Fitting a nanobody to the strands and loops of a cupin domain

A protein surface made of both β-strands and loops poses two chemical problems. An exposed strand offers backbone amides and carbonyls that pair well only at the right distance and angle, while the surrounding side chains ask for a partner that can cover greasy groups without leaving polar ones unsatisfied. The site considered here, on a cupin domain-containing protein from Cellulomonas, set aromatic and methionine side chains beside loops rich in polar and acidic residues.

The target sequence was: MVDDTFGAMACWLDPGTRTSPDEHNQRELVIVQDGAGTIESDGVVELLAAGDVLLIERGHPHVLEASATGLTWLSVYWPRVEVPA

The starting binder, a 124-residue nanobody (VHH), was: QVKLEESGGGSVQTGGSLRLTCAASGRTSSIEAMGWFRQAPGKEREFVSGISWDGHLTGYADSVKGRFTISRDNAKNTVDLQMNSLKPEDTAIYYCAAAERPGLLYDPERYDYWGQGTQVTVSS

Structure prediction before any mutation:
Amino acid sequence: MVDDTFGAMACWLDPGTRTSPDEHNQRELVIVQDGAGTIESDGVVELLAAGDVLLIERGHPHVLEASATGLTWLSVYWPRVEVPA
Amino acid sequence: QVKLEESGGGSVQTGGSLRLTCAASGRTSSIEAMGWFRQAPGKEREFVSGISWDGHLTGYADSVKGRFTISRDNAKNTVDLQMNSLKPEDTAIYYCAAAERPGLLYDPERYDYWGQGTQVTVSS
């Protein structure tokens, strides 16, 4: 039986800070809700602003960084429980 | 090896507040994140809240957003969960967890160490 459910998490990142590098065998949709920042994935840096939606593919390393105003987003990911690689 | 000990559970009425504390000991320098999960009778364990070890990233399940606040005390190797506006559906065993690798705070498979759990009961 395949787990078809989504997981969701509301996230807050302090101004001027960055996440630890993250990588997972789940797809993740990042829906930016407030603030601004960047995401670095596969050596490419993209700007993030409120209202932006970004898909992170399975296994792609990524780092988010908040601007001076902080960064708030909703992560929606699937499958809810990560399948081992 | 990391050991986790929860405290602060108990019984309250709807609308009440509780504060849970998780104390980490042992090789705490290896911890990258800590989180709280809960399990109600007959239900699967679910994510409640998580925090990066540096304290700058926090995450919350949608069901607790705005009511619960996770925080970290750098000096004490503790993580607290302040739970306000409690509802009967918040009744569960709450587990503290710690992860040695970065990853989604939500994913229980990413957590390497687990506490024994503390009961929270919210009466109507």

All structures and binding outcomes described here were computed, not measured. Residues are numbered sequentially along each chain, without an antibody numbering scheme.

In the starting model, the binder's CDR2 and adjoining framework ran alongside a target strand, with binder His56, Thr58 and Tyr60 making backbone hydrogen bonds to target Asp14, Trp12 and Ala10, respectively. CDR3 lay against target Met9, His24 and Tyr77. Every edit was made in the binder, and each design was built from and compared with the best one so far, called the reference.

For Gly59Ile, in CDR2, the prediction was much weaker binding. The glycine had only grazed target Met9, Ala10 and Cys11, and with isoleucine no reliable complex could be modelled. Position 59 lay between two residues that bonded to the target's backbone, so a branched side chain probably held the strands apart.

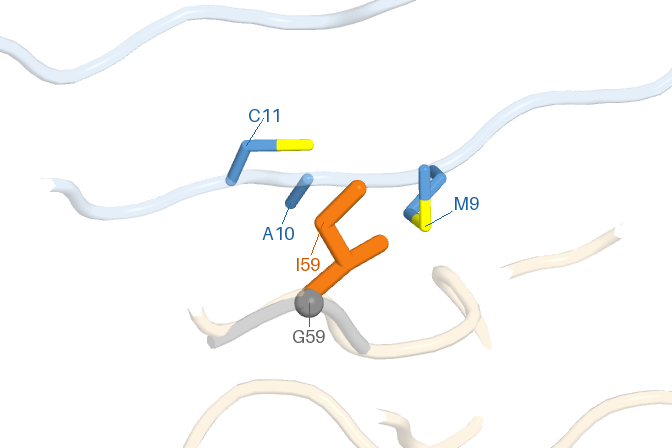
Gly59Ile, overlaid on the reference pose beside target Met9, Ala10 and Cys11, with the old side chain gray, the new one orange and target residues blue. Throughout, dashed lines are the polar contacts of just the one model drawn; the text follows the consensus of the predictions, so the two can differ.

The Gly55Tyr design was expected to bind far less tightly than the reference. This CDR2 glycine had made only marginal contact with target Asp14, and the tyrosine variant had no dependable binding arrangement. The ring may have been too large for the space, or the loop may have needed a backbone shape that glycine adopts most easily.

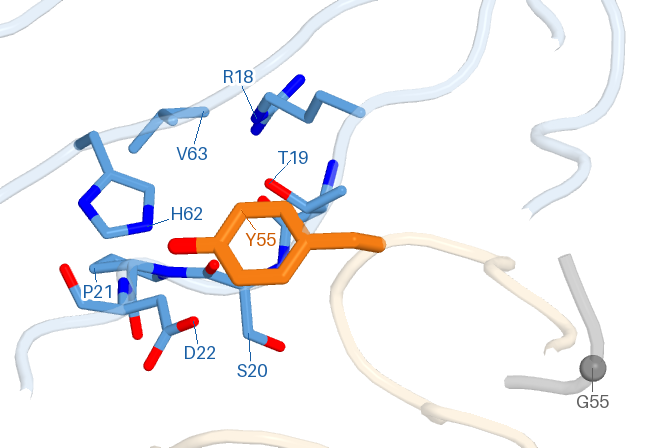
Gly55Tyr, overlaid on the reference pose near target Arg18 through Asp22.

As far as predicted binding went, His56Met was strongly detrimental. The CDR2 histidine had rested against target Asp14 and Thr17, and had formed a second hydrogen bond to Asp14 besides the backbone one. Methionine, a poor hydrogen-bonding partner for an acidic residue, gave no trustworthy model of the complex, so the loss of that polar contact was one plausible cause.

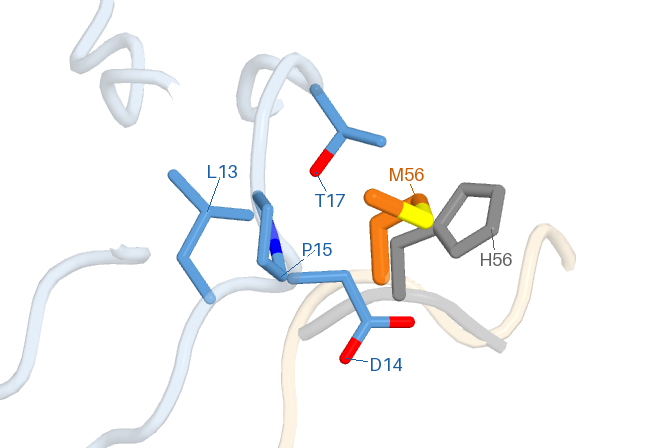
His56Met, overlaid on the reference pose near target Leu13, Asp14 and Thr17.

The computed effect of Thr58Leu was that binding became much weaker. The CDR2 threonine had paired its backbone with target Trp12, whereas the leucine variant could not be placed with confidence. Leucine has the same backbone groups, which suggested that its greater bulk or its lack of a hydroxyl was responsible.

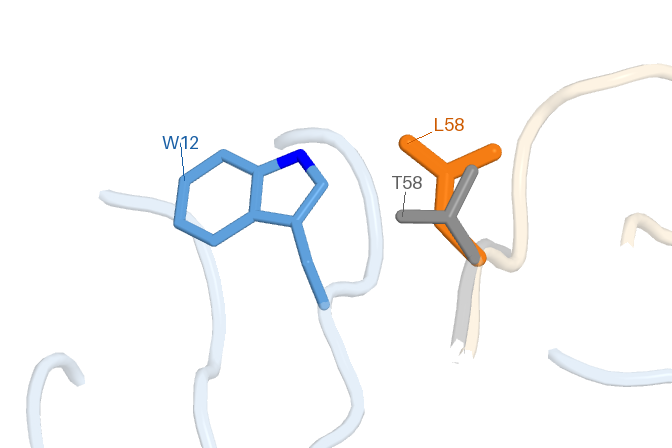
Thr58Leu beside target Trp12.

Leu104Pro, in CDR3, strengthened predicted binding. Leucine had touched target His24 and Tyr77, while proline kept only His24. Binder Pro102 also lost contact with target Ser20, and binder Arg110 lost its salt bridge to target Asp22 and its hydrogen bond to the Glu23 backbone. However, framework Asp62 of the binder gained a backbone hydrogen bond to target Ala8, extending the strand pairing. Proline restricts the backbone and may have set CDR3 in a more suitable shape. This design became the reference.

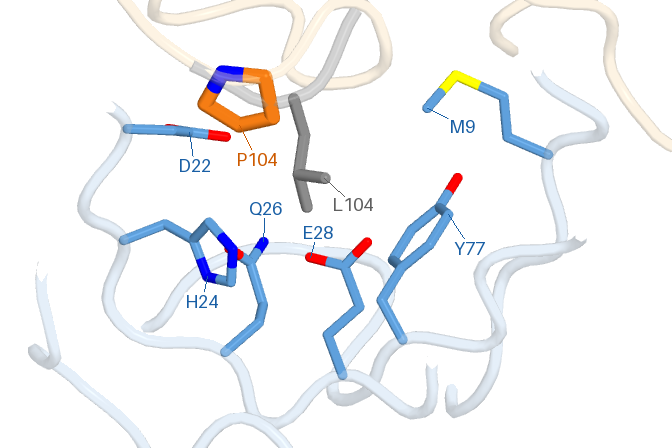
Leu104Pro near target Asp22, His24 and Tyr77.

There was reason to expect that Asp107Phe made binding weaker. The CDR3 aspartate had sat close to the like charge of target Glu82, and phenylalanine replaced that repulsion with a packing contact. Binder Pro104 reached target Asp22 and binder Tyr106 hydrogen-bonded to target His24, but binder Leu105 left target Met9. Losing that hydrophobic contact may have outweighed the gains.

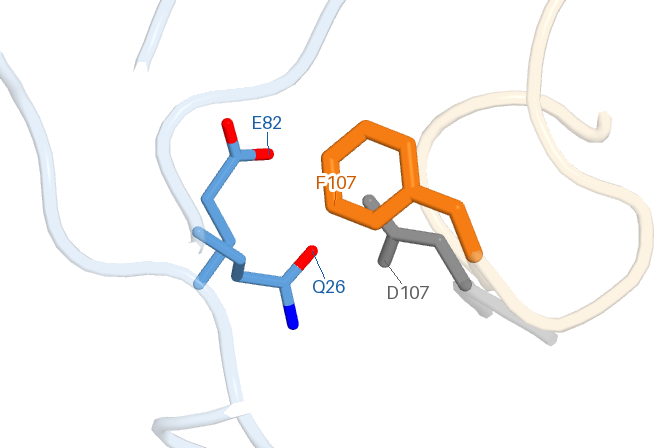
Asp107Phe near target Gln26 and Glu82.

For Gly55Ser, Leu57Gln and Pro104Tyr together, the prediction was much weaker binding. No reliable complex emerged. The edits put a side chain on a CDR2 glycine, made polar the leucine that had covered target Leu13, Thr19 and Trp73, and replaced the proline beside target His24 with a large aromatic group. Any of these could have contributed.

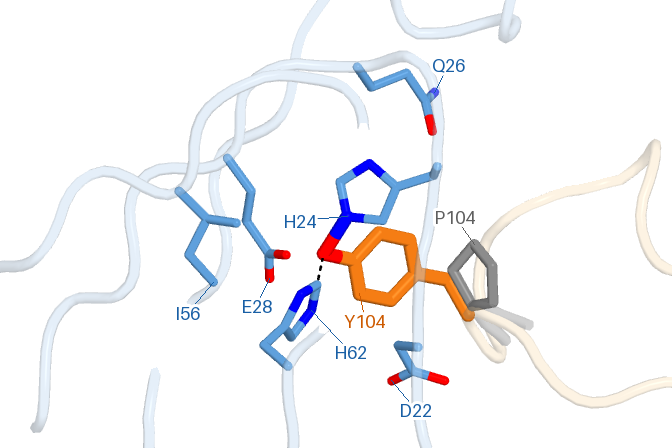
Pro104Tyr near target Asp22, His24, Gln26 and Glu28.

The Glu32Asp design was expected to bind about as well as the reference. In CDR1, glutamate had only brushed target Ser20, whereas the shorter aspartate hydrogen-bonded to it. Binder Pro104 gained contact with target Asp22, and binder Glu44 lost its salt bridge to target Arg80. These changes may have cancelled, and the edit was not retained in the reference.

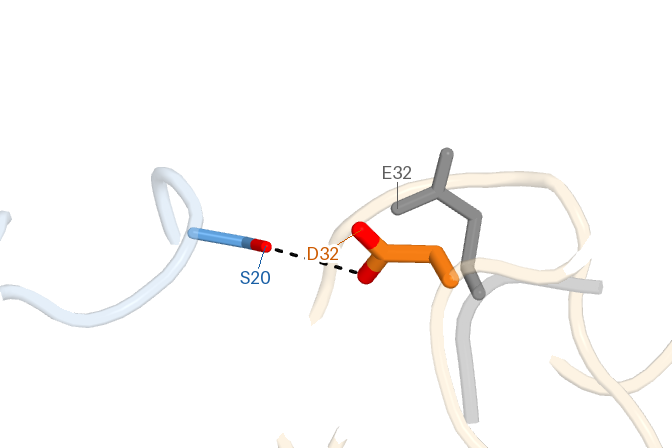
Glu32Asp beside target Ser20.

In terms of predicted binding, the combination of Glu32Tyr, Pro104Leu and Leu105Phe was detrimental. Tyrosine lay against target Ser20 and hydrogen-bonded to the Pro21 backbone, leucine reached target Met9, Gln26 and Tyr77 as well as His24, and phenylalanine kept the Met9 contact. Yet binder Tyr60 and Lys65 both left target Trp12, and the bond from binder Asp62 to target Ala8 disappeared. The larger residues seemed to gain loop contacts at the expense of the strand, although no single edit could be blamed.

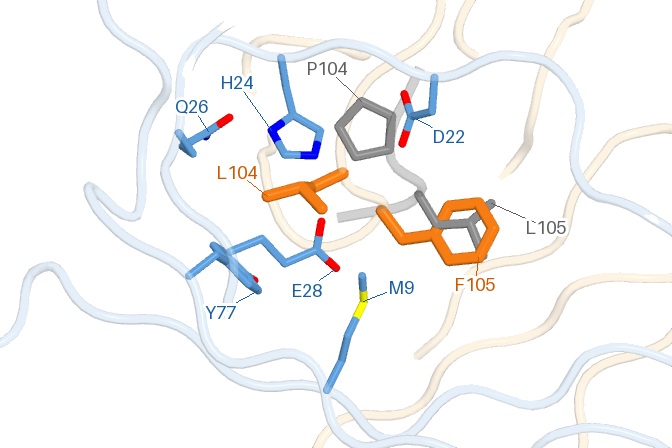
Pro104Leu and Leu105Phe near target Met9, His24, Gln26 and Tyr77.

The computed effect of Tyr106Trp was that binding became stronger. The CDR3 tyrosine had lain against target Met9 and Tyr77. Tryptophan kept both, extended to target His24, Gln26 and Glu28, and hydrogen-bonded to Gln26, while binder Pro104 gained contact with target Asp22. A broad indole ring carrying a hydrogen-bond donor appeared well suited to this partly greasy, partly polar patch. The design became the reference, now carrying Pro104 and Trp106.

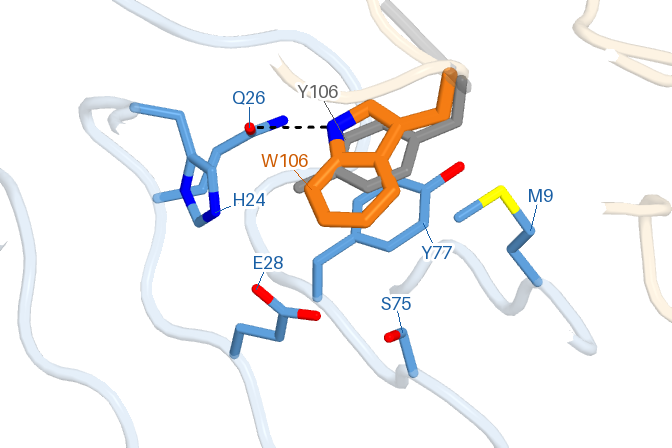
Tyr106Trp among target Met9, His24, Gln26, Glu28 and Tyr77.

His56Val, Leu57Met and Trp106Asn together weakened predicted binding. Valine kept the backbone bond to target Asp14 but lost histidine's additional hydrogen bond. Methionine kept target Trp73 and exchanged Leu13 and Thr19 for Cys11. Asparagine touched target Phe6, Met9 and Tyr77 but gave up His24, Gln26 and Glu28. The binder also lost its side-chain contacts with target Trp12 and its backbone bond to Ala8. With losses in both loops, the cost could not be assigned to one edit.

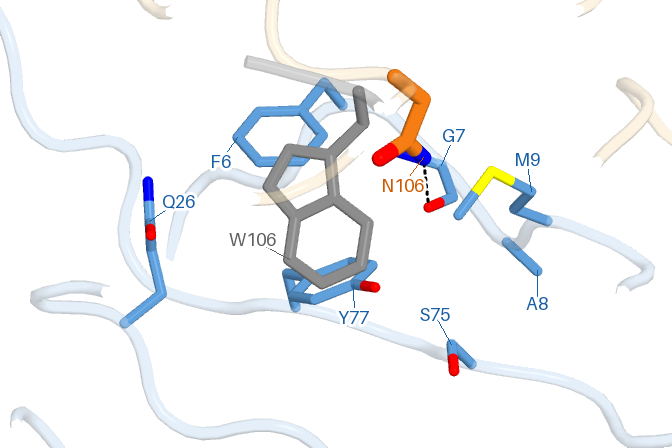
Trp106Asn near target Phe6, Met9, Gln26 and Tyr77.

There was reason to expect that Pro108Leu left binding about the same. Neither residue made a lasting contact with the target from this CDR3 position, which probably explained the tolerance. Binder Trp106 picked up a contact with target Ser75 without evident benefit, and the reference kept its proline.

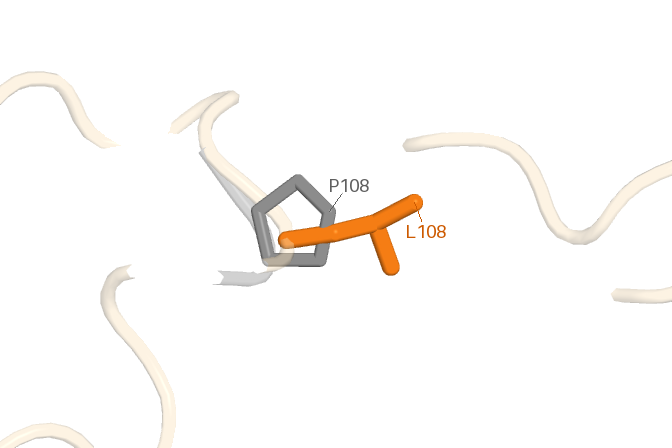
Pro108Leu, with no target residue close enough to be drawn.

For Gly55Thr, the prediction was weaker binding. Where glycine had just skimmed target Asp14, threonine pressed against target Arg18 and Thr19, and binder Leu57 lost its own contact with Thr19. The new side chain seemed to displace a useful neighbour. As with tyrosine, the result was consistent with a position that had little room or needed glycine's flexibility.

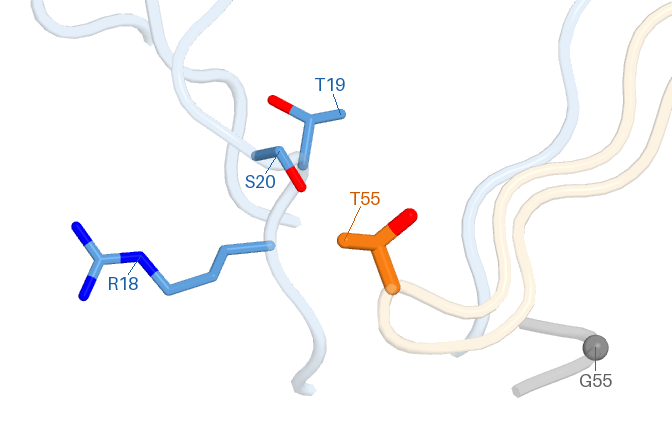
Gly55Thr near target Arg18, Thr19 and Ser20, with the earlier binder overlaid on the new pose.

The Gly59Asn design was expected to bind far less tightly than the reference. The glycine's slight contact with target Met9, Ala10 and Cys11 gave way to a complex that could not be modelled reliably. Since polar asparagine fared like hydrophobic isoleucine, the difficulty was probably side-chain size and not polarity.

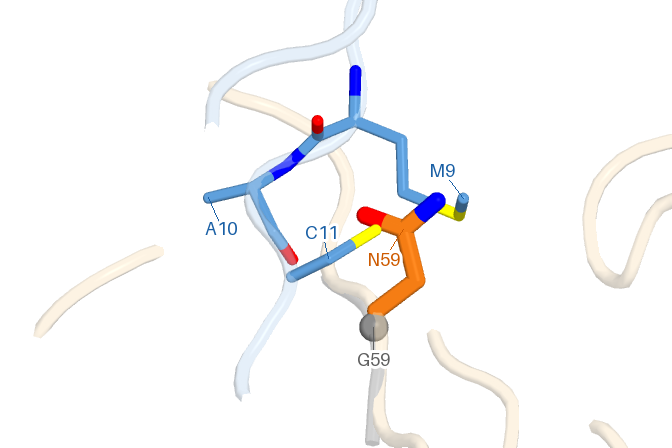
Gly59Asn, overlaid on the reference pose beside target Met9, Ala10 and Cys11.

As far as predicted binding went, the CDR1 combination of Ile31Leu, Glu32Asp and Met34Val was beneficial. Positions 31 and 34 had no persistent target contact before or after. Glu32 already hydrogen-bonded to target Ser20 in this reference, and aspartate did the same, so the contacts did not explain the gain. Glu32Asp alone had been neutral in an earlier reference. The set may have adjusted the loop's internal packing, but no one edit could be credited. All three were carried into the new reference.

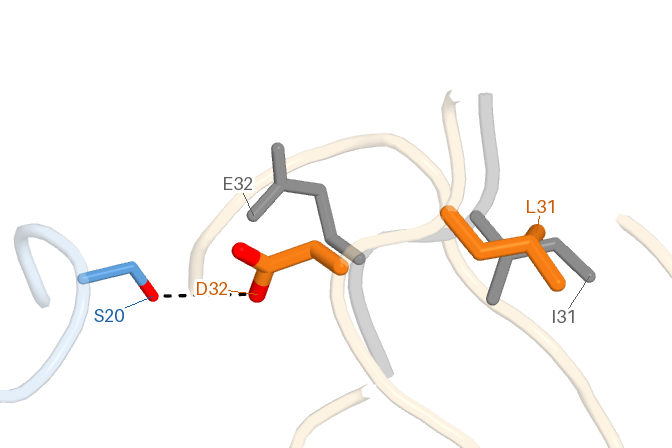
Glu32Asp and Ile31Leu, with target Ser20.

The computed effect of Thr58Ser was that binding became neither stronger nor weaker. Serine preserved the backbone bond to target Trp12, although binder Asp62 lost a packing contact with target Ala8. Set beside the leucine result, this suggested that the threonine methyl group was dispensable and that a small, hydroxyl-bearing residue suited the position. The reference kept threonine.

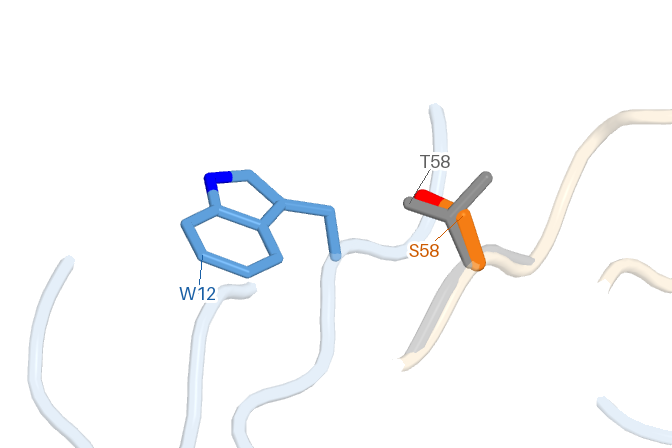
Thr58Ser beside target Trp12.

Trp106Gly greatly weakened predicted binding. The indole's contacts and its hydrogen bond to target Gln26 shrank to a faint touch on target Met9 and Tyr77, and binder Asp62 came away from target Ala8. New contacts from binder Arg45 and Pro108 to target Val83 and Val81, respectively, did not compensate. This single edit supported the inference that the large ring was a principal anchor.

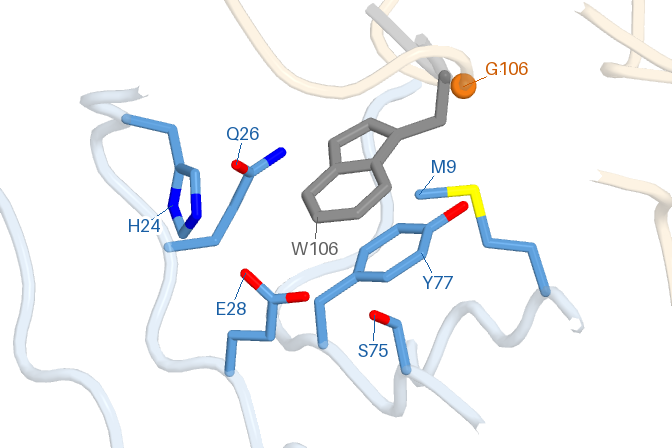
Trp106Gly near target Met9, His24, Gln26, Glu28 and Tyr77.

There was reason to expect that Gly103Met left binding essentially unchanged. Like the CDR3 glycine, methionine made only glancing contact with target Pro21 and Asp22. Binder Pro102 touched target Ser20, and binder Arg110 gained a salt bridge to target Glu82 and a hydrogen bond to the Glu23 backbone, while binder Asp62 lost packing against target Ala8. This position apparently had room for a side chain but little use for this one, and the edit was not kept.

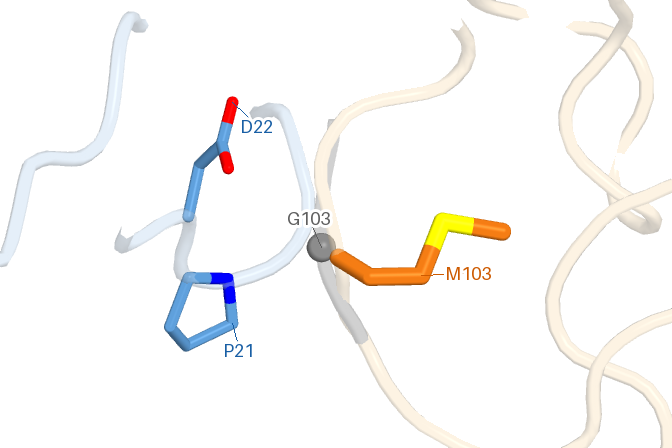
Gly103Met beside target Pro21 and Asp22.

The best design overall carried Ile31Leu, Glu32Asp, Met34Val, Leu104Pro and Tyr106Trp. It was predicted to bind far better than the starting nanobody, and its interface was modelled with confidence.

Its sequence was: QVKLEESGGGSVQTGGSLRLTCAASGRTSSLDAVGWFRQAPGKEREFVSGISWDGHLTGYADSVKGRFTISRDNAKNTVDLQMNSLKPEDTAIYYCAAAERPGPLWDPERYDYWGQGTQVTVSS

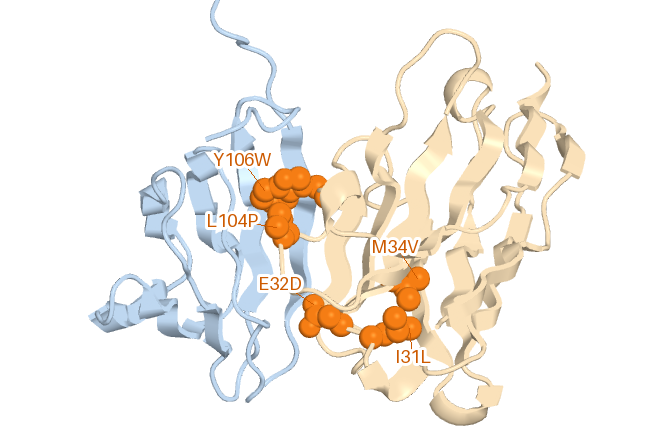
The whole final complex, with the target pale blue, the binder pale orange and side chains that differ from the start shown as orange spheres.

The predictions favored, first, a binder that paired its backbone closely with the target, through positions 56, 58, 60 and 62 opposite target Asp14, Trp12, Ala10 and Ala8. Along this stretch they favored glycine at 55 and 59, histidine at 56 and threonine or serine at 58. The best model also kept binder Leu57 over target Leu13, Thr19 and Trp73, binder Tyr60 and Lys65 against target Trp12, and binder Phe47 and Leu105 against target Met9, although none of these was tested alone.

In CDR3, the predictions favored proline at 104 and tryptophan at 106, where a large aromatic side chain could span target Met9, His24, Gln26, Glu28 and Tyr77 and hydrogen-bond to Gln26. In CDR1 they favored Leu31, Asp32 and Val34 as a set, with the aspartate bonded to target Ser20. Binder positions 103 and 108 tolerated the substitutions tried. The changes to avoid, on this computed evidence, were added bulk at 55, 58 or 59, a small residue at 106, phenylalanine as a remedy for the like charge at 107, and new loop contacts that came at the cost of the target strand.